User: The target is 1,4-dihydroxy-2-naphthoyl-CoA hydrolase from an unclassified Limnothrix.

Target sequence: MAFTYHRTVRFGETDAAGVMYFSRLLEWAHEVYETSLMASGVNAKHFFSRSQPWVMPIVETGAKFFQPMSCGDRLEIVMRVYAIQESEFRCEYEFFFEGSQRDFHTAQAFTRHVCIDQETRKRREIPPELAVWLKLFEEPQPQI

Starting nanobody, numbered sequentially rather than by an antibody scheme: EVQLVESGGGLVQAGGSLRLSCVASGIDIGGYFMAWYRQPPGNERDWVATIVLGITEYADSVKGRFTVSRDNAKNTLYLQMNSLEPEDTATYYCWDMTHDIWGQGTLVTVSS

This is the structural model for those sequences.
Amino acid sequence: MAFTYHRTVRFGETDAAGVMYFSRLLEWAHEVYETSLMASGVNAKHFFSRSQPWVMPIVETGAKFFQPMSCGDRLEIVMRVYAIQESEFRCEYEFFFEGSQRDFHTAQAFTRHVCIDQETRKRREIPPELAVWLKLFEEPQPQI
Amino acid sequence: EVQLVESGGGLVQAGGSLRLSCVASGIDIGGYFMAWYRQPPGNERDWVATIVLGITEYADSVKGRFTVSRDNAKNTLYLQMNSLEPEDTATYYCWDMTHDIWGQGTLVTVSS
């Protein structure tokens, strides 16, 4: 199911024109991702450490911006997870002003994550540490 | 203002039972992602259980012994803990993941 997260735009996240500095969108997306991992019992300190036999780099990301976001704006962020194949998943993020209709995004973002062996750097299957996370948040891929 | 207040902790003998409560104010918990975490003495917080809508998931260490539920009329999240073991000794925290808000915690001590 989709994960919903709320946050408020902080002054330090805006530029000289008083609107969100574009790179903050990906930081917010990753904050939502990290929070969702904790919902499944993943310890972020251990999960992102170099002590694991695998690493999970983000190999692709992108964003679209539809409306400016300013200091004090209250946001609703919706994350969806799609397992692409046994070694790879995609997180998609939709950003809304709190209380707005879901047809009116302020922004969209995505991240594509690939599981690789830390030593050999070859693709490997997503680790069992993510099994509960996928069970909670994975959605069927959209059919075209 | 959103607040979460845990209660129901205390001292219990191994094999016993406790029910923890988490009373929410400032939000309606019925539509949100809620969790229980626990922090054993001198250790990091560990995930216990998550409830969202009608879906529940549990850490392997508590499956079959603990049950998470909620009463939307009382705006309260519960953790029923049965067959308690000394390793269940911890401070138990309620977490609203949607707003990233934690309660203050309630201490559970399980004596052997």
């Amino acid at each position: 199911m989709a994960f919903t997260y709320h946050r408020t735009v902080r002054f330090g996240e805006t530029d000289a024109a008083g609107v969100m500095y574009f790179s903050r969108l990906l930081e917010w997306a990753h904050e939502v991702y990290e929070t969702s991992l904790m919902a499944s019992g993943v310890n972020a300190k251990h999960f992102f450490s170099r002590s694991q036999p695998w690493v999970m780099p983000i190999v692709e990301t992108g964003a679209k911006f539809f409306q400016p976001m300013s200091c004090g704006d209250r946001l609703e962020i919706v994350m969806r997870v799609y397992a692409i194949q046994e070694s790879e998943f995609r997180c998609e993020y939709e950003f809304f002003f709190e209380g707005s209709q879901r047809d009116f995004h302020t922004a969209q973002a995505f991240t594509r994550h690939v599981c690789i062996d830390q030593e050999t750097r070859k693709r490997r299957e997503i680790p069992p540490e993510l099994a509960v996370w996928l069970k909670l948040f994975e959605e069927p891929q959209p059919q075209i | 203002e959103v607040q979460l207040v845990e209660s129901g902790g205390g001292l219990v003998q191994a094999g016993g039972s406790l029910r923890l409560s988490c009373v929410a104010s400032g939000i309606d918990i019925g539509g949100y992602f809620m969790a229980w975490y626990r922090q054993p003495p001198g250790n990091e917080r560990d995930w216990v259980a998550t409830i969202v809508l009608g879906i529940t998931e549990y850490a392997d260490s508590v499956k079959g012994r603990f049950t998470v539920s909620r009463d939307n009329a009382k705006n309260t999240l519960y953790l029923q803990m049965n067959s308690l073991e000394p390793e269940d000794t911890a401070t138990y925290y309620c977490w609203d993941m949607t707003h990233d808000i934690w309660g203050q915690g309630t201490l559970v001590t399980v004596s052997s």

All structures and outcomes here are computational predictions about the interface, not measurements.

What happens in the first trial, with binder Ile55 to Leu and Glu57 to Lys in CDR2?

Expert: Ile55 touches target Met1, while Glu57 lies against target Val132, Lys135 and Leu136, forming a salt bridge with the lysine. The pair underperforms badly in silico, so the starting design remains the current lead. No reliable pose emerges. Repulsion between the two lysines is plausible, but neither substitution is isolated.

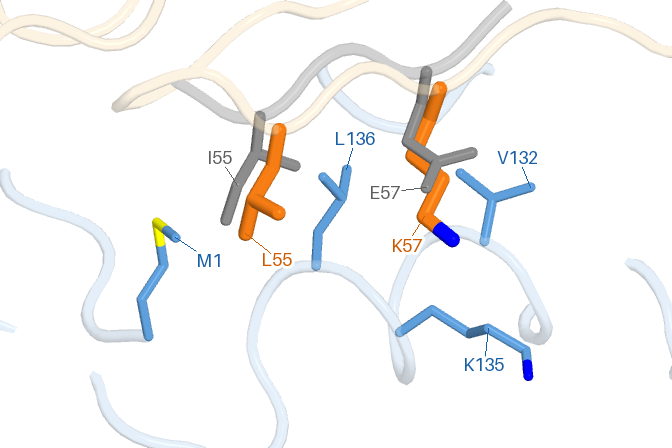
Binder Ile55 to Leu and Glu57 to Lys, with old side chains gray, new ones orange, and target Met1, Val132, Lys135 and Leu136 blue. In every panel, a dashed line is a polar contact in that particular model; the text follows the consensus of the predictions, so the two can differ.

User: What about binder Phe33 to Tyr in CDR1 with Asp100 to Leu in CDR3?

Expert: Phe33 sits among target Met1, Phe3 and Phe137, and Asp100 only grazes target Tyr5. The combination is predicted to weaken binding sharply and is dropped. The nanobody cannot be placed with confidence. A hydroxyl may suit that hydrophobic cluster poorly, though Leu100 could also be responsible.

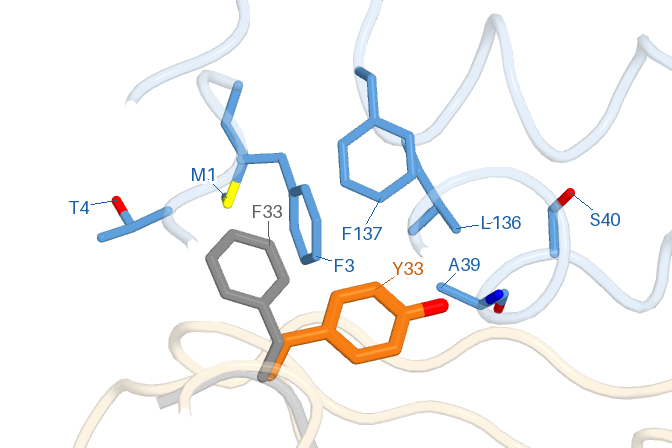
Binder Phe33 to Tyr, overlaid on the earlier pose, near target Met1, Phe3 and Phe137.

User: And binder Thr50 to Ile in CDR2 with Trp95 to Tyr in CDR3?

Expert: Thr50 hydrogen-bonds to the backbone of target Ala39, and Trp95 rests on Thr35 and Met38 of the same helix. This variant underperforms heavily in silico and is discarded. Its pose is uncertain; the missing threonine hydroxyl, the smaller ring or both may be the cause.

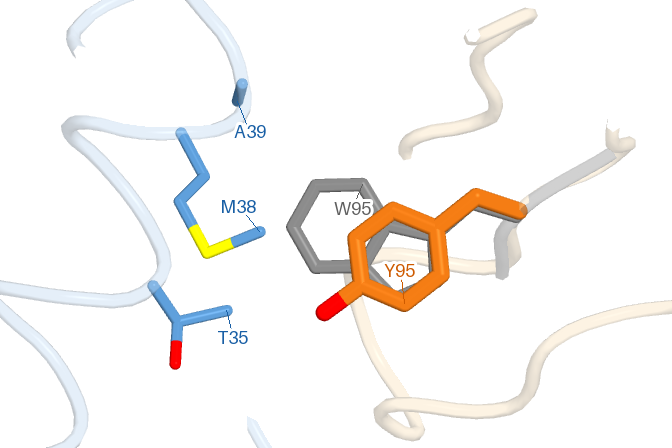
Binder Trp95 to Tyr, overlaid on the earlier pose, beside target Thr35, Met38 and Ala39.

User: What does binder Thr98 to Val do alone in CDR3?

Expert: Thr98 hydrogen-bonds to the backbone of Thr4 in a target strand. It also touches target His6, and their backbones share a hydrogen bond. Valine is predicted to weaken binding greatly and is not kept. No dependable pose remains. Since valine has nearly threonine's shape, the lost hydroxyl is the likely reason.

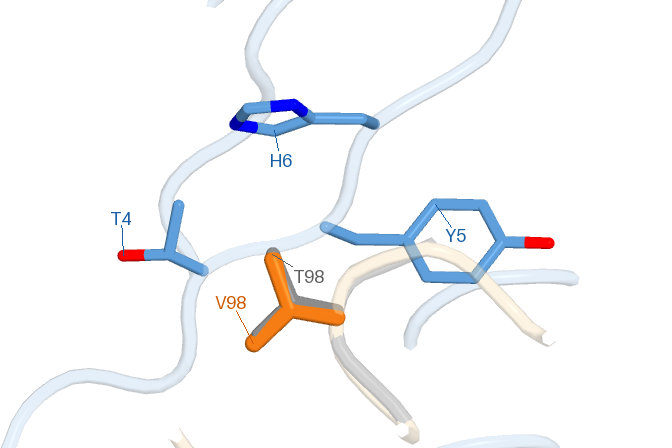
Binder Thr98 to Val beside target Thr4, Tyr5 and His6.

User: How about binder Glu57 to Ile?

Expert: Glu57 pairs with target Lys135 and touches Val132 and Leu136 on that helix. Predicted binding is about unchanged, and the current lead stays. Ile57 keeps the two hydrophobic contacts but loses the lysine, while contacts elsewhere come and go. The salt bridge appears dispensable, perhaps because nonpolar packing compensates.

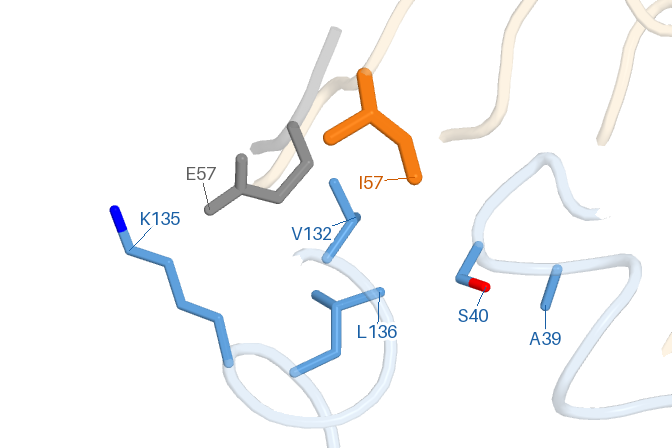
Binder Glu57 to Ile near target Val132, Lys135 and Leu136.

User: And binder Glu57 to Tyr with Thr98 to Tyr?

Expert: Glu57 meets the target helix around Lys135, and Thr98 bonds to target Thr4 and His6. In silico the pair underperforms severely, so neither is retained. There is no trustworthy pose. Losing the small hydroxyl-bearing side chain at 98 may be enough, leaving the effect of Tyr57 unknown.

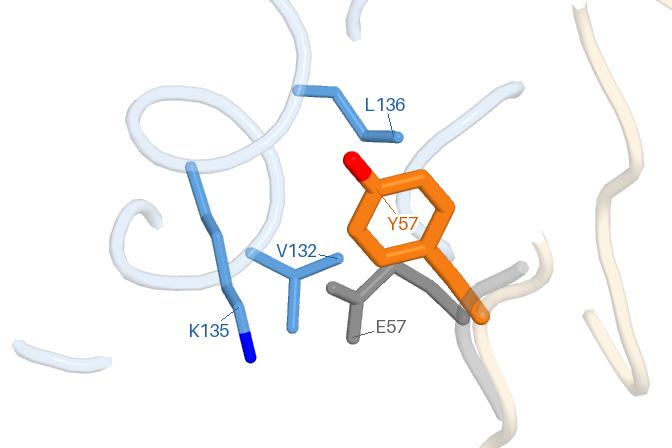
Binder Glu57 to Tyr, overlaid on the earlier pose, with target Val132, Lys135 and Leu136.

User: What follows from binder Val52 to Tyr in CDR2?

Expert: Val52 touches target Met1. The variant performs about level in silico and does not replace the current lead. Tyr52 touches the same methionine while binder Leu53 loses it, so the ring may simply trade one contact for another.

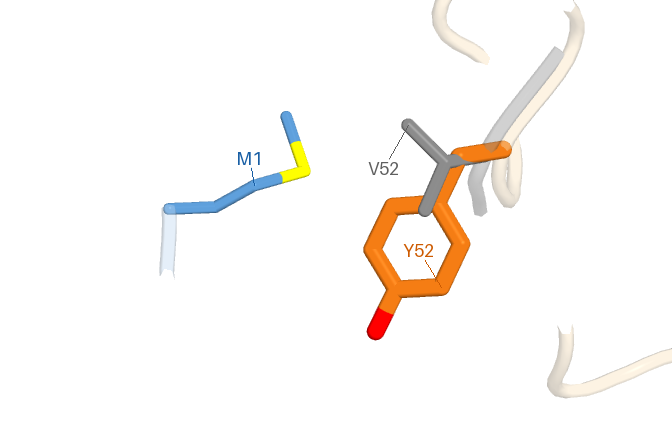
Binder Val52 to Tyr beside target Met1.

User: And binder Met97 to Trp in CDR3?

Expert: Met97 lies against target Phe3 and Ala39. Tryptophan is predicted to weaken binding drastically and is rejected. The complex has no convincing arrangement, possibly because a rigid double ring cannot fit between the target's strand and helix.

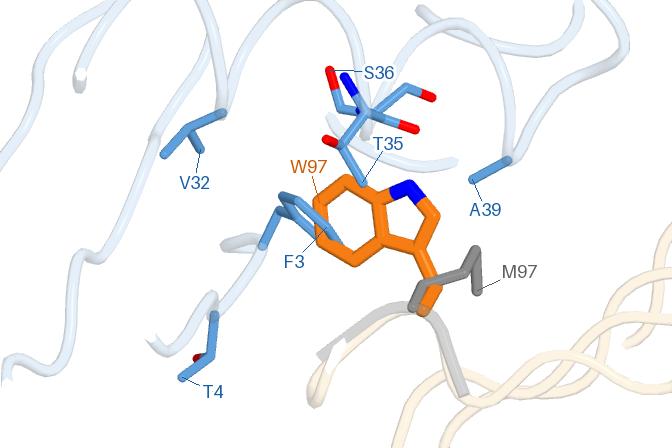
Binder Met97 to Trp, overlaid on the earlier pose, near target Phe3, Thr35 and Ala39.

User: What about binder Phe33 to Trp with Asp100 to Asn?

Expert: Phe33 contacts target Met1, Phe3 and Phe137, while Asp100 hardly reaches target Tyr5. This pair outperforms the starting design by a wide margin in silico and becomes the current lead. Trp33 keeps those partners and adds target Leu136, Asn100 settles against Tyr5, and binder Thr50 gains packing against target Ala39. Fuller coverage of the hydrophobic cluster and removal of a charge may both help, but their shares cannot be separated.

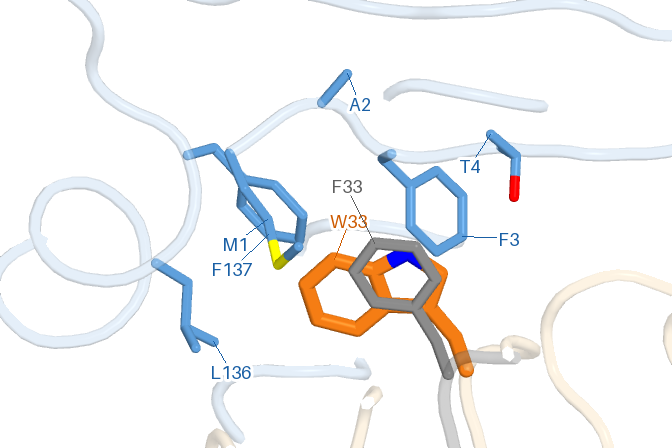
Binder Phe33 to Trp among target Met1, Phe3, Leu136 and Phe137.

User: How does binder Thr98 to Ser fare?

Expert: In the current lead, Thr98 both touches and hydrogen-bonds to target Thr4 and His6. Predicted binding holds roughly steady, and the substitution is not adopted. Serine keeps the hydrogen bonds but loses the packing, while binder Tyr32 picks up target His6. This suggests that the hydroxyl matters more than the methyl.

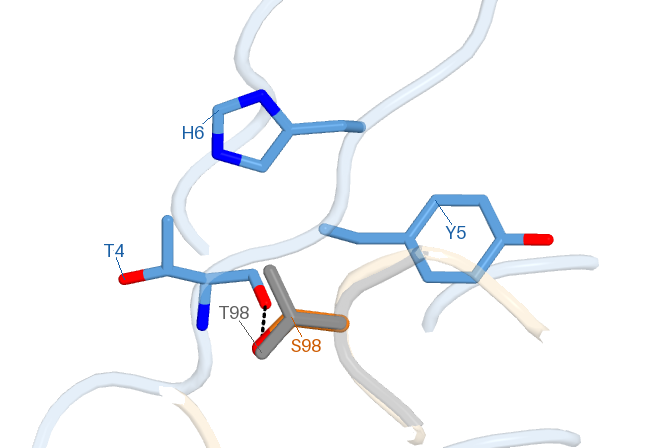
Binder Thr98 to Ser beside target Thr4, Tyr5 and His6.

User: And binder Thr98 to Leu with Asn100 to Phe?

Expert: Thr98 bonds to target Thr4 and His6, and Asn100 leans on the intervening Tyr5. Together the substitutions are predicted to weaken binding greatly, and both are dropped. The pose is unresolved. Leucine's lack of a hydroxyl fits the earlier pattern, although phenylalanine's bulk may contribute.

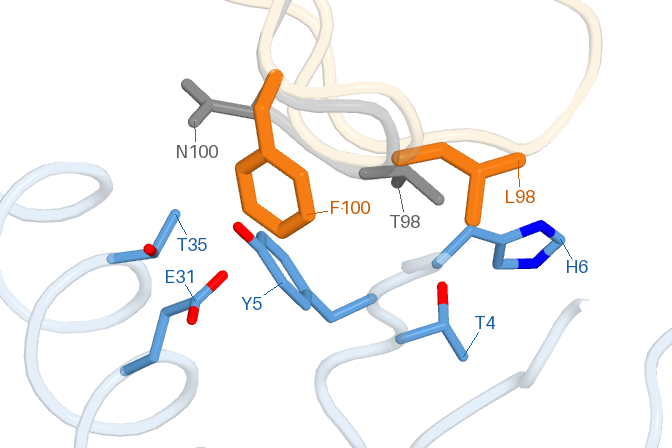
Binder Thr98 to Leu and Asn100 to Phe, overlaid on the earlier pose, near target Thr4, Tyr5 and His6.

User: What if binder Val52 to Tyr and Thr98 to Ser come together?

Expert: Val52 contacts target Met1, and Thr98 holds target Thr4 and His6. The combination outperforms in silico and becomes the current lead. Tyr52 stays on Met1, Ser98 keeps the hydrogen bonds and adds another to Thr4, and binder Tyr32 meets His6. Each substitution is neutral alone, though Tyr52 is tested singly only in the starting design, so small benefits may be adding up.

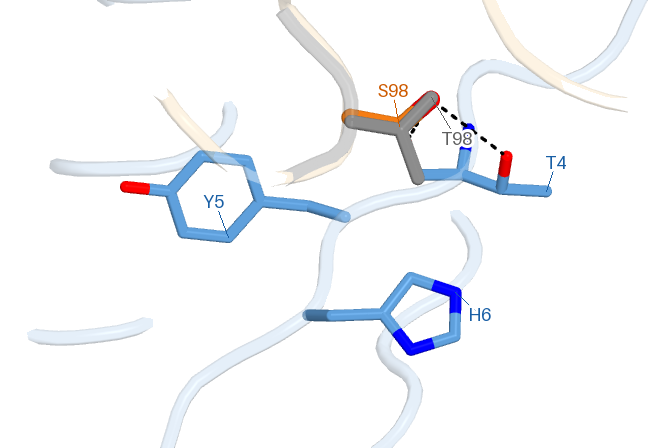
Binder Thr98 to Ser with target Thr4, Tyr5 and His6.

User: What does binder Met97 to Val do?

Expert: Met97 touches target Phe3 and Ala39. Valine is predicted to strengthen binding and joins the current lead. Its partners are the same, so contacts do not explain the gain. A compact, less flexible side chain may fit more easily, consistent with the tryptophan result here.

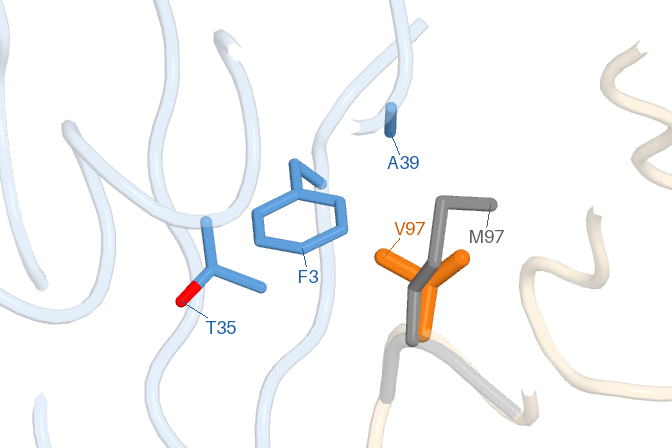
Binder Met97 to Val near target Phe3, Thr35 and Ala39.

User: And binder Trp33 to Phe with Glu57 to Leu?

Expert: Trp33 covers target Met1, Phe3, Leu136 and Phe137, and now also hydrogen-bonds to the backbone of target Ala2. Glu57 meets target Val132, Lys135 and Leu136. The pair underperforms in silico and is set aside. Phe33 loses Ala2 and Leu136, Leu57 keeps only Val132, and binder Trp47 loses its hydrogen bond to target Ala39. Gains elsewhere, including a salt bridge from binder Glu44 to target Lys45, apparently fall short. Isoleucine's neutrality at 57 points toward position 33, without proving it.

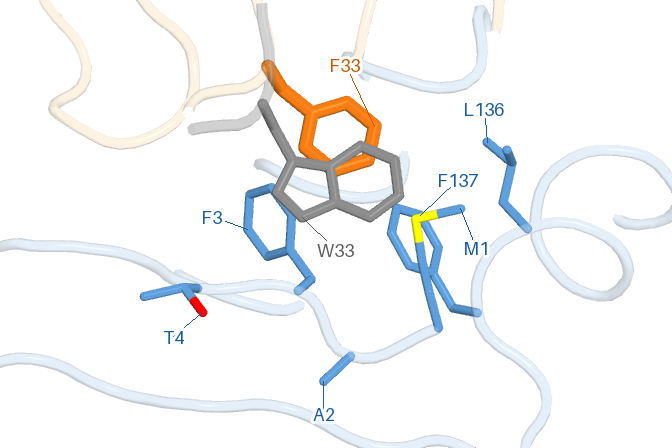
Binder Trp33 to Phe among target Met1, Ala2, Phe3, Leu136 and Phe137.

User: How about binder Trp33 to Gly with Thr50 to Pro?

Expert: Trp33 spans the hydrophobic cluster and bonds to target Ala2, while Thr50 bonds to the backbone of target Ala39. The variant is predicted to weaken binding severely, so the current lead stands. Gly33 makes no lasting contact, and Pro50 only brushes target Ala39 and Leu136. Binder Tyr52, Leu53 and Ile55 gain contacts with the cluster, but probably cannot replace the lost ring and hydrogen bonds.

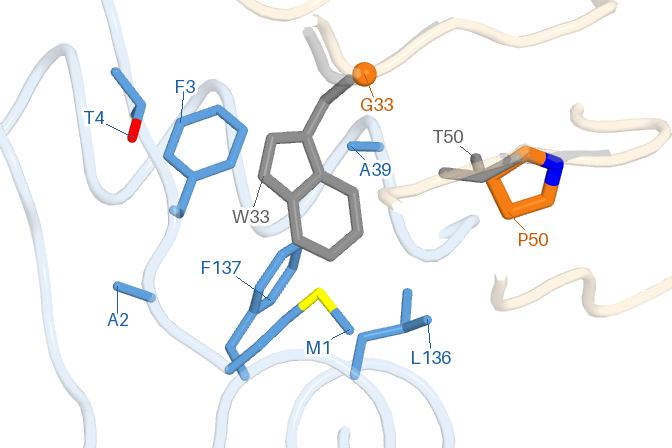
Binder Trp33 to Gly and Thr50 to Pro near target Phe3, Ala39, Leu136 and Phe137.

User: What happens with binder Asn100 to Lys?

Expert: Asn100 rests on target Tyr5. Lysine underperforms in silico and is not kept. It still touches Tyr5, so the contacts offer no explanation; its charge or flexibility may carry a cost.

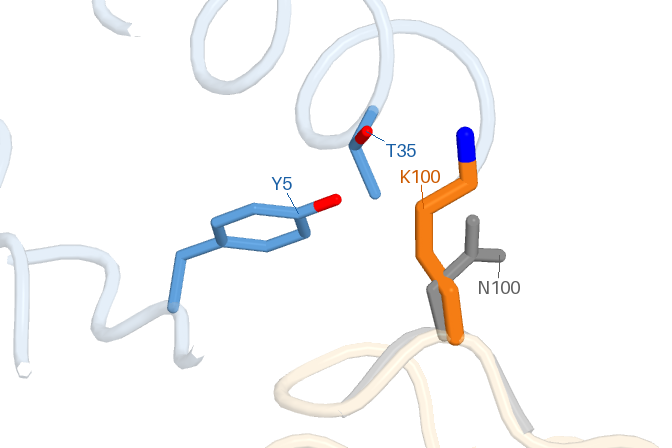
Binder Asn100 to Lys beside target Tyr5 and Thr35.

User: And binder Trp33 to Gln?

Expert: Trp33 combines a hydrogen bond to target Ala2 with packing against target Met1, Phe3, Leu136 and Phe137. Glutamine is predicted to weaken binding sharply, so tryptophan stays. Gln33 preserves the hydrogen bond but packs only against Phe3, suggesting that the broad aromatic surface supplies much of tryptophan's value.

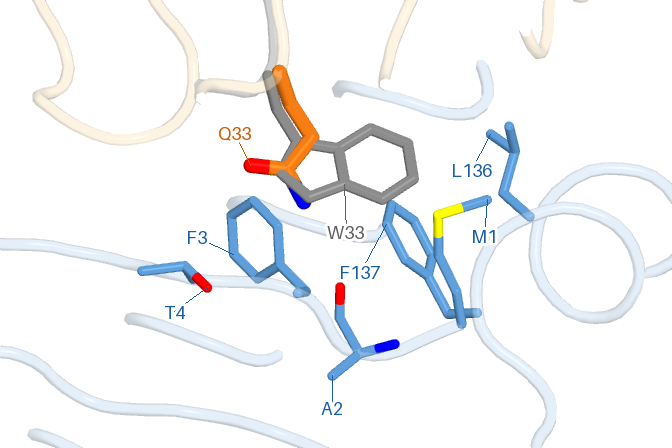
Binder Trp33 to Gln among target Met1, Ala2, Phe3, Leu136 and Phe137.

User: Which design is best overall, and what does this target want from a binder?

Expert: The best design carries Phe33 to Trp, Val52 to Tyr, Met97 to Val, Thr98 to Ser and Asp100 to Asn. It far outperforms the starting design in silico, and its interface is predicted with confidence.

Final sequence: EVQLVESGGGLVQAGGSLRLSCVASGIDIGGYWMAWYRQPPGNERDWVATIYLGITEYADSVKGRFTVSRDNAKNTLYLQMNSLEPEDTATYYCWDVSHNIWGQGTLVTVSS

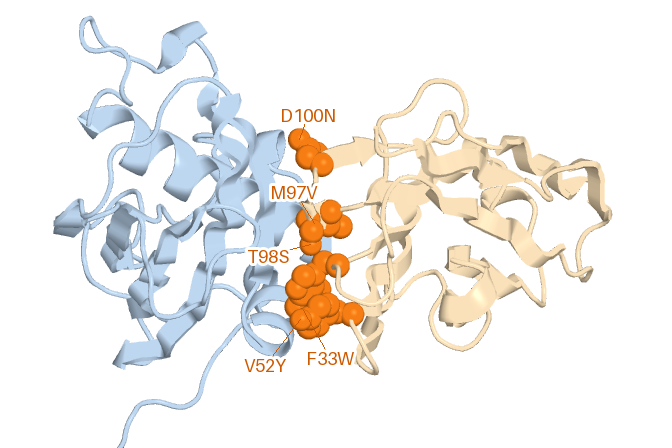
The whole final complex, with the target pale blue, the binder pale orange and side chains that differ from the start as orange spheres.

The predictions favor tryptophan at binder position 33, covering target Met1, Phe3, Leu136 and Phe137. In CDR3, they favor a compact hydrophobic residue at 97, against target Phe3 and Ala39, and serine or threonine at 98, hydrogen-bonding to the target strand. Asparagine is preferred to lysine at binder position 100, beside target Tyr5, and binder Tyr52 on target Met1 is favored in company with Ser98.

Binder Tyr37, Trp47 and Thr50 hydrogen-bond to the target backbone at Met38 and Ala39, and binder Trp95 lies on that helix. These contacts look worth preserving, though none of these residues is substituted alone. Binder position 57 accepts either glutamate or isoleucine.

The predictions disfavor trading the ring at binder position 33 for a smaller polar side chain, putting a bulky ring at 97, or removing the hydroxyl at 98.